# Design review: a nanobody against a YgiT-type zinc finger protein

The target was a bacterial YgiT-type zinc finger domain-containing protein.

Target sequence: MQCPNGCLFPMEERKEEKVFHRNGGEPVIVSGLIIYVCSNCGQESMPLSSARIVENILTERLKPSGKFTAELYEVSSGCKF

Starting nanobody, numbered sequentially along the chain: QVQLVETGGGLVQPGGSLKLSCAASGSTSGLNSMGWYRQAPGKQRELVATMLNGFPVYSEDSVKGRFTISRDNAKNTVYLQMNSLKPEDTAVYYCNARRLSPDPTEYWGQGTQVTVSS

This is the structural model for those sequences.
């Protein structure tokens, strides 16, 4: 796949872990998602096959593989103390 | 309800450039994607590019280094920068937006004509 920014280097296929959000829901972790990345400029894009997977996940057409827990840190803007 | 308004279409010479804009208004909270489809005369409507939850998604033709999708979240606006335009890019370009959860809903703009001709 050619870089959309016109770089002379082909985009590299990578498997990455990405976080997506549903409306009013908890964040969703998607592991092993195929992403294209330009090694020259860092532009990321998603092939149509990955986009379909993400849409099916966000519409709850796919069952999750499991659940995980993580620490949540909220950083307040304007906090003085 | 979401309203989508496209601007930036027009007549341009081969090799020229256009930048399309699509502004979303109304109940825009929670839209998962905003992007562009096109339909040339006698052809099926096809994806050009969309921004899905912050990720650009391109059709194979649009990723030939000519088209770039971008978004200004503060304005709820998505852009399509089209460079090195060719006569085969002539089509009506439609803005599309999708809300995928909890109830999937799809919205279309009225379309803007792009004509590439000398």
């Amino acid at each position: 796949m050619q870089c959309p920014n016109g770089c002379l280097f082909p985009m590299e296929e990578r498997k990455e872990e990405k976080v997506f959000h549903r409306n009013g829901g908890e964040p969703v972790i998607v592991s092993g998602l195929i992403i294209y990345v330009c090694s020259n400029c860092g532009q990321e894009s998603m092939p149509l096959s990955s986009a379909r997977i993400v849409e099916n996940i966000l519409t709850e057409r796919l069952k999750p593989s499991g659940k995980f827990t993580a620490e949540l840190y909220e950083v307040s803007s304007g906090c003085k103390f | 309800q979401v309203q989508l308004v496209e601007t930036g279409g027009g007549l341009v010479q081969p090799g020229g450039s256009l930048k399309l804009s699509c502004a979303a208004s109304g109940s825009t909270s929670g839209l998962n994607s905003m992007g562009w489809y096109r339909q040339a005369p006698g052809k099926q409507r096809e994806l050009v590019a969309t921004m899905l939850n912050g990720f650009p998604v391109y059709s194979e033709d649009s990723v030939k280094g000519r088209f770039t999708i971008s978004r200004d979240n503060a304005k709820n606006t998505v852009y399509l920068q089209m460079n090195s335009l060719k006569p085969e890019d002539t089509a009506v370009y439609y803005c599309n937006a999708r809300r995928l959860s909890p109830d999937p809903t799809e919205y279309w703009g009225q379309g803007t004509q792009v004509t590439v001709s000398s």

All structures and binding outcomes here were predicted by computer, and none was measured.

## CDR3 and the target helix

The first candidate carried p.Leu100Val in CDR3, where the leucine had rested against Glu55, Leu58 and Thr59 of a target helix. Benchmarked against the starting design, it ranked lower for predicted binding and was dropped. The valine could not be placed with confidence, but its shorter side chain may have fallen short of the helix.

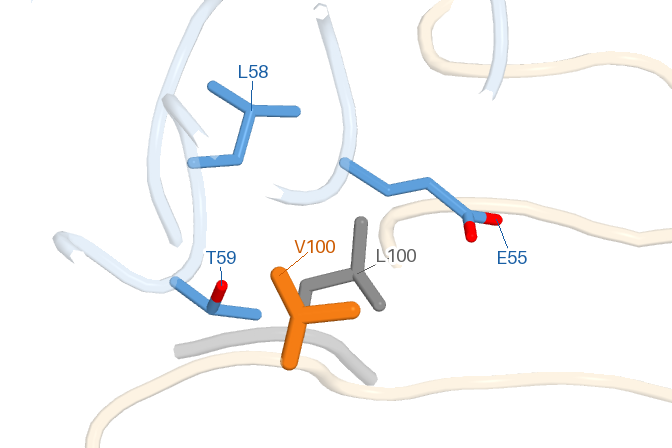
The p.Leu100Val site, with the old side chain in gray, the new one in orange, and target Glu55, Leu58 and Thr59 in blue. Throughout, dashed lines are the polar contacts of just the one model drawn; the description keeps to bonds found in a majority of the models.

## CDR2 and its neighboring loops

The mutation p.Phe55Ile replaced a CDR2 ring that lay against target Lys18, Phe20, Ile35 and Met46. It tended to improve modelled binding, and this candidate became the current lead. Isoleucine contacted target Ser45 and Met46, suggesting that a smaller residue fitted more comfortably beside these strands than an aromatic ring.

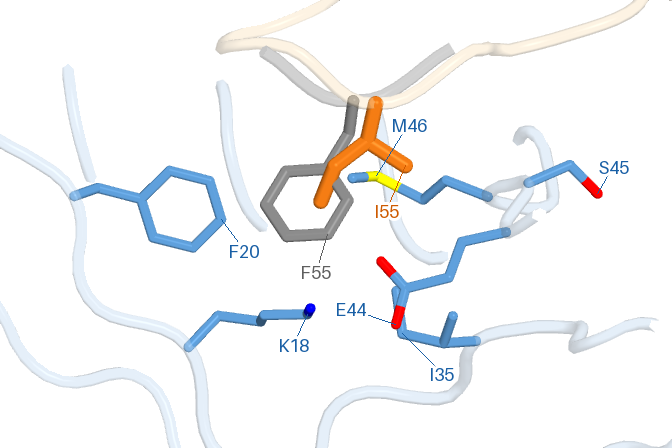
The p.Phe55Ile site among target Lys18, Phe20, Ile35, Ser45 and Met46.

Next, p.Gly30Thr in CDR1 was paired with p.Asn53Gln in CDR2. The glycine had only grazed target Asn23, while the asparagine leaned on target Phe20. Predicted affinity improved, and both mutations joined the lead. Thr30 settled against target Asn23, and Gln53 kept the Phe20 contact while reaching target His21 and hydrogen bonding to its backbone. These additions plausibly outweighed a lost contact between binder Ser101 and target Arg22, though neither mutation could be credited alone.

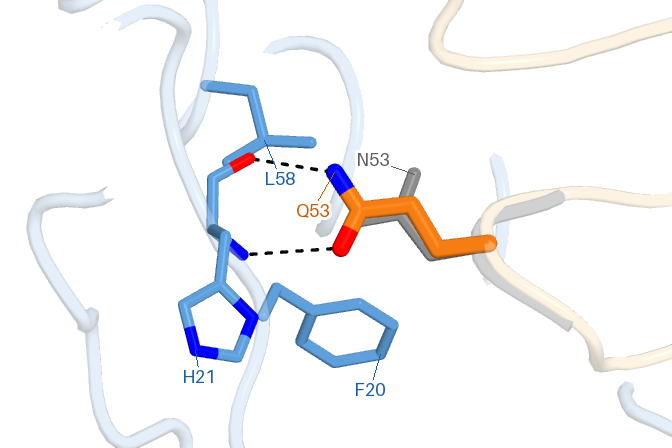
The p.Asn53Gln site with target Phe20, His21 and Leu58.

Another candidate combined p.Leu52Met and p.Pro56Glu. Leu52 had sat on a hydrophobic patch of target Met46, Ala51 and Val54, while Pro56 touched target Ser45 and shared a backbone hydrogen bond with Met46. Relative to the current lead, the pair was predicted to strongly disfavor complex formation and was discarded. Met52 kept the patch and added target Glu55. Glu56 kept the backbone bond and hydrogen bonded to target Gln43, but both it and binder Tyr58 were out of contact with Ser45. Losing proline's rigidity may have loosened CDR2, although the methionine could also have contributed.

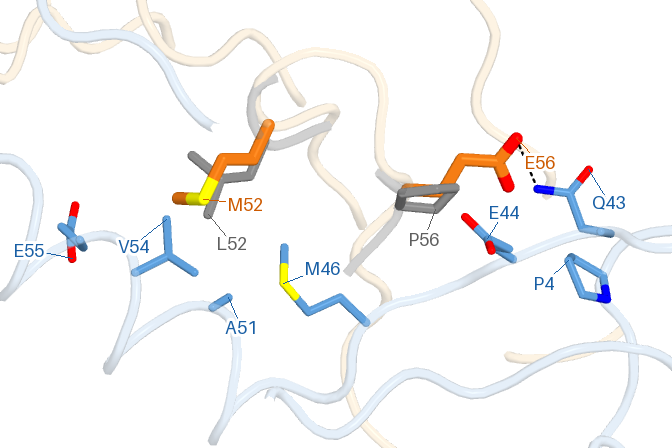
The p.Leu52Met and p.Pro56Glu sites with target Gln43, Met46, Ala51, Val54 and Glu55.

On its own, p.Leu52Phe put a ring where leucine had met target Met46, Ala51 and Val54. The variant ranked about level with the current lead for predicted binding, so leucine stayed. Phenylalanine gave up Ala51 but reached target Phe20, Glu55 and Leu58. The patch apparently had room for a larger hydrophobic group without rewarding it.

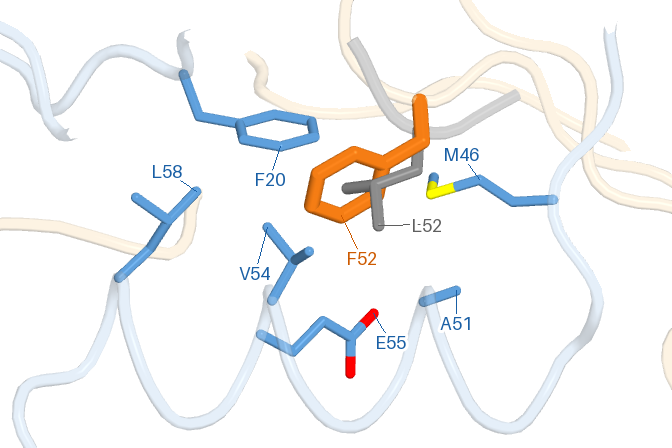
The p.Leu52Phe site with target Phe20, Met46, Ala51, Val54, Glu55 and Leu58.

The mutation p.Ile55Asn introduced a polar amide in place of an isoleucine that, in this lead, touched target Lys18, Phe20, Ser45 and Met46. It tended to leave computed binding alone and was not kept. Asparagine stayed against Lys18 and Met46 and hydrogen bonded to the lysine. That bond may have offset the packing lost here and at binder Leu52, Pro56 and Tyr58.

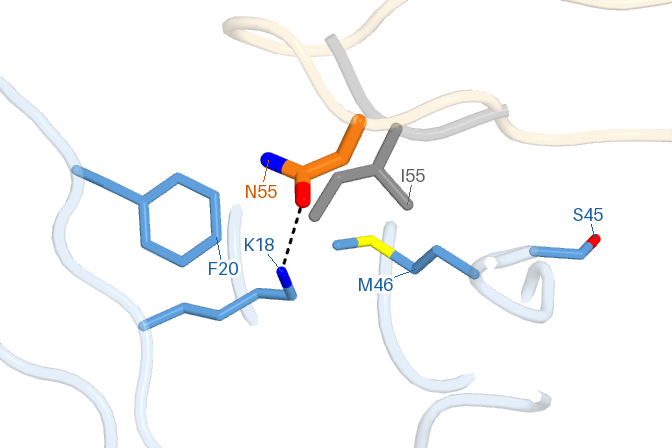
The p.Ile55Asn site beside target Lys18, Phe20, Ser45 and Met46.

At the end of CDR2, p.Tyr58Leu removed a ring that contacted target Pro4 and Ser45. Predicted affinity showed no real departure from the current lead, which was retained. The new leucine held only Pro4, implying that a nonpolar contact there could stand in for the tyrosine.

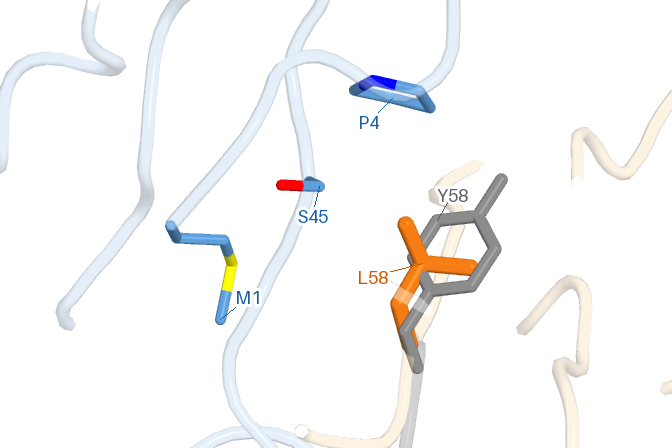
The p.Tyr58Leu site with target Met1, Pro4 and Ser45.

The same tyrosine was changed by p.Tyr58Ile, together with p.Arg99Phe in CDR3, where the arginine had only brushed target Asn23. In the model, the pair seemed to disfavor complex formation, and it was set aside. Ile58 touched target Pro4, while Phe99 found no steady partner. Binder Pro102 left target Asn23 and binder Pro104 met target Thr59, so a shift in CDR3 was one possible cause.

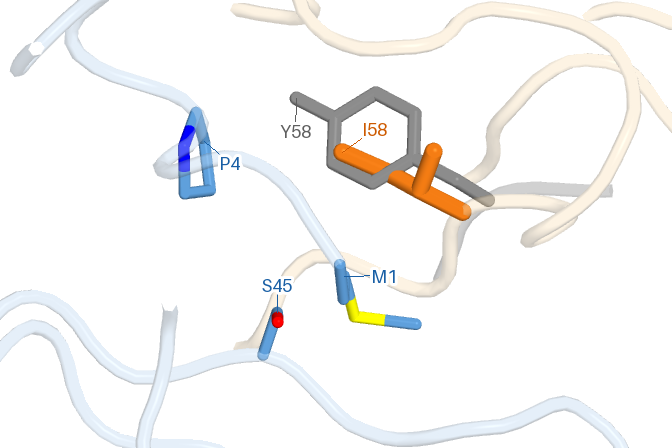
The p.Tyr58Ile site near target Met1, Pro4 and Ser45.

The mutations p.Pro56Arg and p.Val57Met altered adjacent CDR2 residues. The proline had lain against target Ser45 with its backbone bonded to Met46, and the valine had nestled among target Met46, Leu48 and Ala51. Benchmarked against the current lead, this candidate ranked far lower for predicted binding and was rejected. Neither new residue had a reliable modelled position, so contacts could not explain the drop. Two long, flexible side chains may have disturbed a segment suited to compact ones.

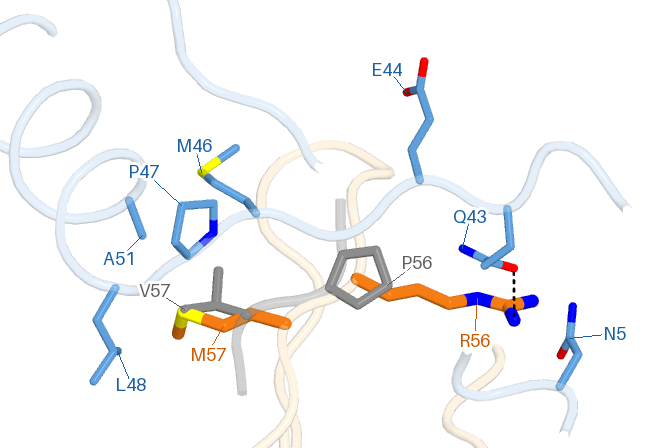
The p.Pro56Arg and p.Val57Met sites with target Gln43, Glu44, Met46, Leu48 and Ala51.

With p.Gln53Tyr, an aromatic residue replaced the glutamine that touched target Phe20 and His21 and bonded to the His21 backbone. Expected binding stayed much the same, and glutamine was kept. Tyrosine preserved the Phe20 contact and the hydrogen bond and reached target Leu58, while nearby contacts were both gained and lost. Quite different side chains could apparently do the same job here.

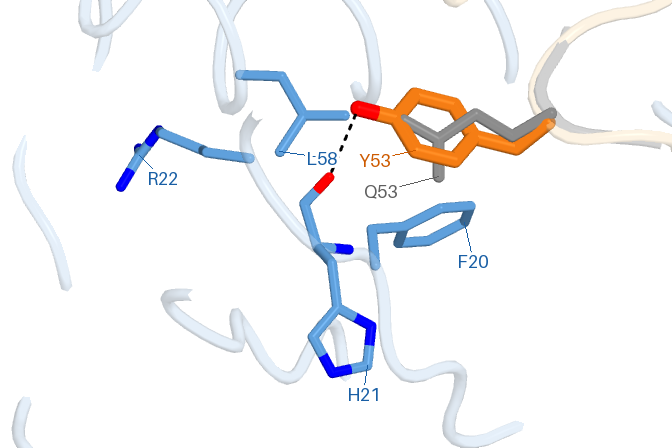
The p.Gln53Tyr site with target Phe20, His21, Arg22 and Leu58.

The pair p.Leu52Ala and p.Tyr58Thr shortened the leucine on target Met46, Ala51 and Val54 and the tyrosine on target Pro4 and Ser45. Predicted affinity declined steeply, and neither was carried forward. Ala52 scarcely reached Met46, and Thr58 made only glancing contact with target Met1, Met46 and Leu48. Loss of nonpolar packing at both ends of CDR2 was the likely cause, with each mutation's share unresolved.

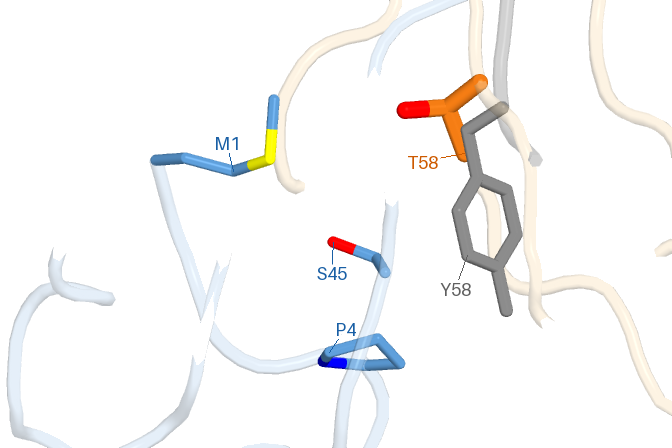
The p.Tyr58Thr site with target Met1, Pro4 and Ser45.

## Around the target's His21 to Asn23 loop

In CDR1, p.Asn32Asp placed a negative charge on a residue at the fringe of target His21, Asn23 and Leu58. Relative to the current lead, it was predicted to favor complex formation, and it was adopted. Aspartate remained just as peripheral, while binder Thr30 gained a backbone hydrogen bond to target Asn23 and binder Pro102 lost contact with that residue. Direct contacts did not explain the gain, which may have reflected electrostatics or a small adjustment of CDR1.

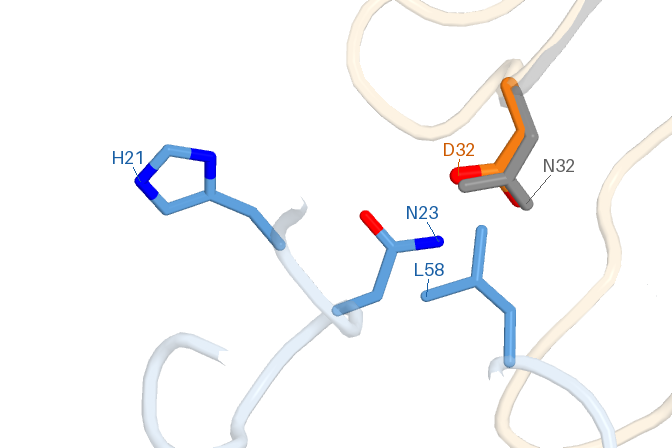
The p.Asn32Asp site near target His21, Asn23 and Leu58.

The CDR3 mutation p.Ser101Glu replaced a serine that formed hydrogen bonds with target Asn23. It ranked about equally with the current lead for computed binding and was not retained. Glutamate preserved those bonds and lay against target Arg22, but binder Leu100 lost target Leu58 and Thr59. A gain at the loop may have been cancelled at the helix.

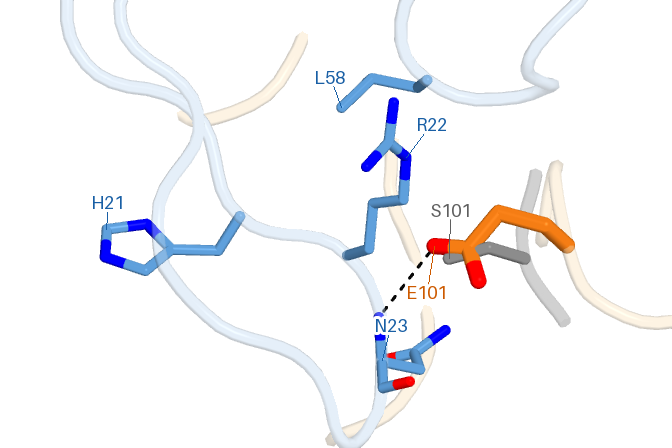
The p.Ser101Glu site with target His21, Arg22, Asn23 and Leu58.

Together, p.Thr30Gly and p.Gln53Gly removed two side chains. Thr30 had touched and hydrogen bonded to target Asn23, while Gln53 had engaged target Phe20 and the His21 backbone. The pair tended to worsen modelled binding, so the lead stood. Both glycines made only faint contact, binder Ser101 lost its bonds to Asn23, and binder Val57 left target Leu48. One or both side chains probably helped seat the binder against this loop.

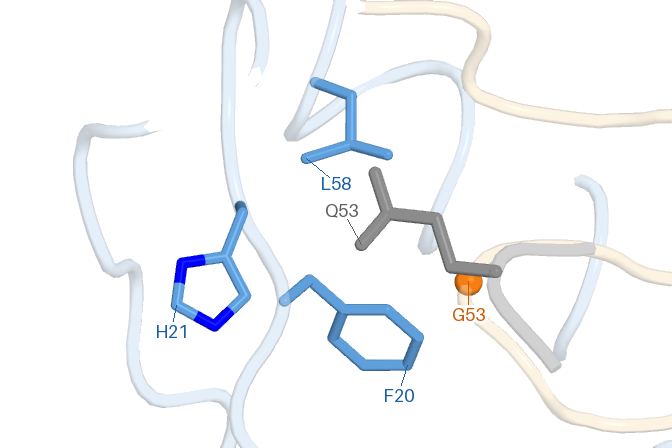
The p.Gln53Gly site with target Phe20, His21 and Leu58.

## The CDR2 edge and the CDR3 helix contact

The mutation p.Tyr58Ile was then tried alone, again replacing the ring on target Pro4 and Ser45. Predicted affinity was essentially unchanged, and tyrosine stayed. Isoleucine merely skimmed target Met46, suggesting that the tyrosine's contacts were dispensable. This pointed to p.Arg99Phe as the likelier liability in the earlier pairing, although the lead had since acquired Asp32.

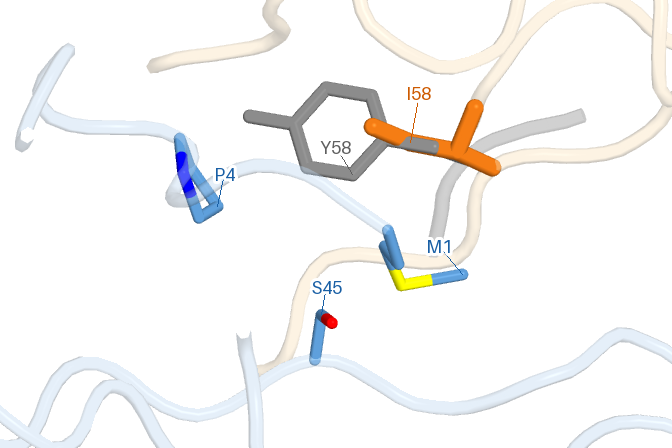
The p.Tyr58Ile site with target Met1, Pro4 and Ser45.

In CDR3, p.Leu100Lys put a positive charge where leucine had covered target Glu55, Leu58 and Thr59. It was predicted to strongly disfavor complex formation and was discarded. In an altered pose, lysine lay against target Arg22 and Asn23, binder Ser101 reached target Leu58, and binder Thr30 lost its hold on Asn23. Despite the nearby glutamate, this helix surface seemed to call for nonpolar packing, probably because burying a charge there was costly.

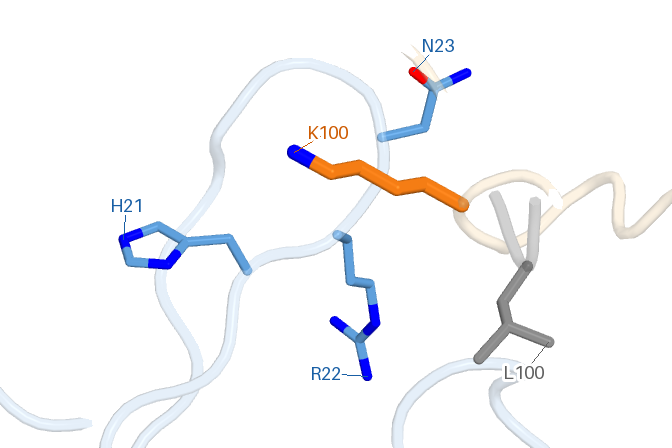
The p.Leu100Lys site, with the old binder laid onto the new pose, beside target His21, Arg22 and Asn23.

The mutation p.Leu100Met exchanged the same helix-facing leucine for an unbranched nonpolar residue. Benchmarked against the current lead, it ranked about equally for predicted binding, and leucine remained. Methionine retained target Glu55, Leu58 and Thr59. Taken with valine and lysine, this suggested that the position needed both reach and hydrophobic character.

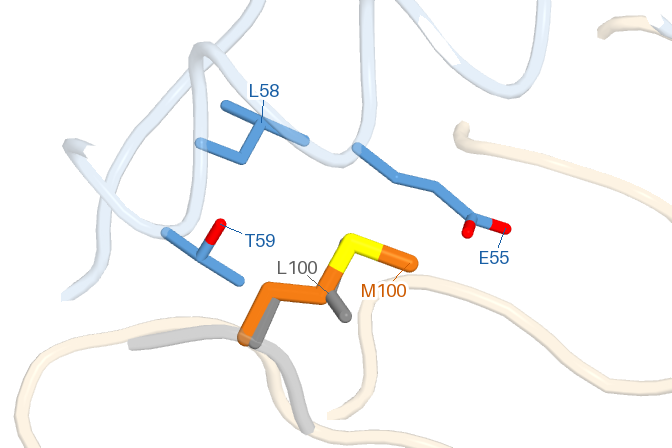
The p.Leu100Met site against target Glu55, Leu58 and Thr59.

## The whole interface

The best design overall carried p.Gly30Thr, p.Asn32Asp, p.Asn53Gln and p.Phe55Ile. It ranked far above the starting nanobody for predicted binding, and its interface was modelled with moderate confidence.

Final sequence: QVQLVETGGGLVQPGGSLKLSCAASGSTSTLDSMGWYRQAPGKQRELVATMLQGIPVYSEDSVKGRFTISRDNAKNTVYLQMNSLKPEDTAVYYCNARRLSPDPTEYWGQGTQVTVSS

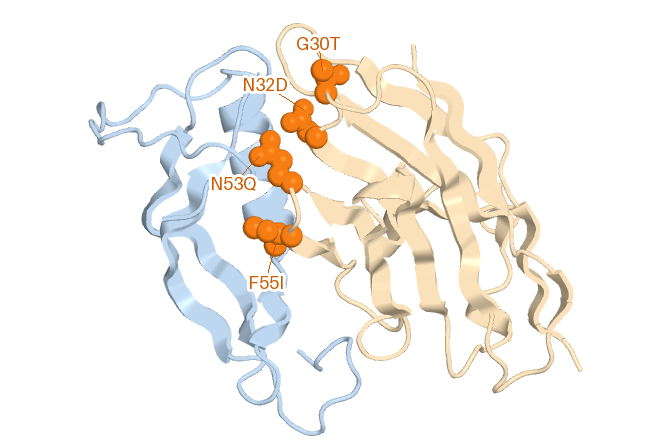
The whole final complex, with the target in pale blue, the binder in pale orange, and side chains that differ from the start as orange spheres.

The predictions favored a binder whose CDR2 lay closely along the target around Met46. Binder Pro56 supplied a backbone hydrogen bond there, while Leu52 and Val57 covered the hydrophobic surface of target Met46, Leu48, Ala51 and Val54. Binder position 52 suited a substantial nonpolar residue, either leucine or phenylalanine. Position 55 did better with isoleucine than phenylalanine and also accepted asparagine, while position 58 accepted tyrosine, leucine or isoleucine.

At the target helix, the predictions favored leucine or methionine at binder position 100. Nearby, binder Arg98 formed a salt bridge with target Glu55, though it was never varied. At the target's His21 to Asn23 loop, they favored residues that could both pack and hydrogen bond: binder Thr30 together with glutamine or tyrosine at 53, supported by serine or glutamate at 101 and a peripheral aspartate at 32.

The predictions argued against valine and especially lysine at binder position 100. They also disfavored paired changes that replaced Pro56 with a long charged residue, shrank positions 52 and 58, reduced 30 and 53 to glycine, or included phenylalanine at 99. Extra bulk alone did not reliably improve predicted binding, and the favored designs kept their nonpolar packing and their hydrogen bonds to the target loop together.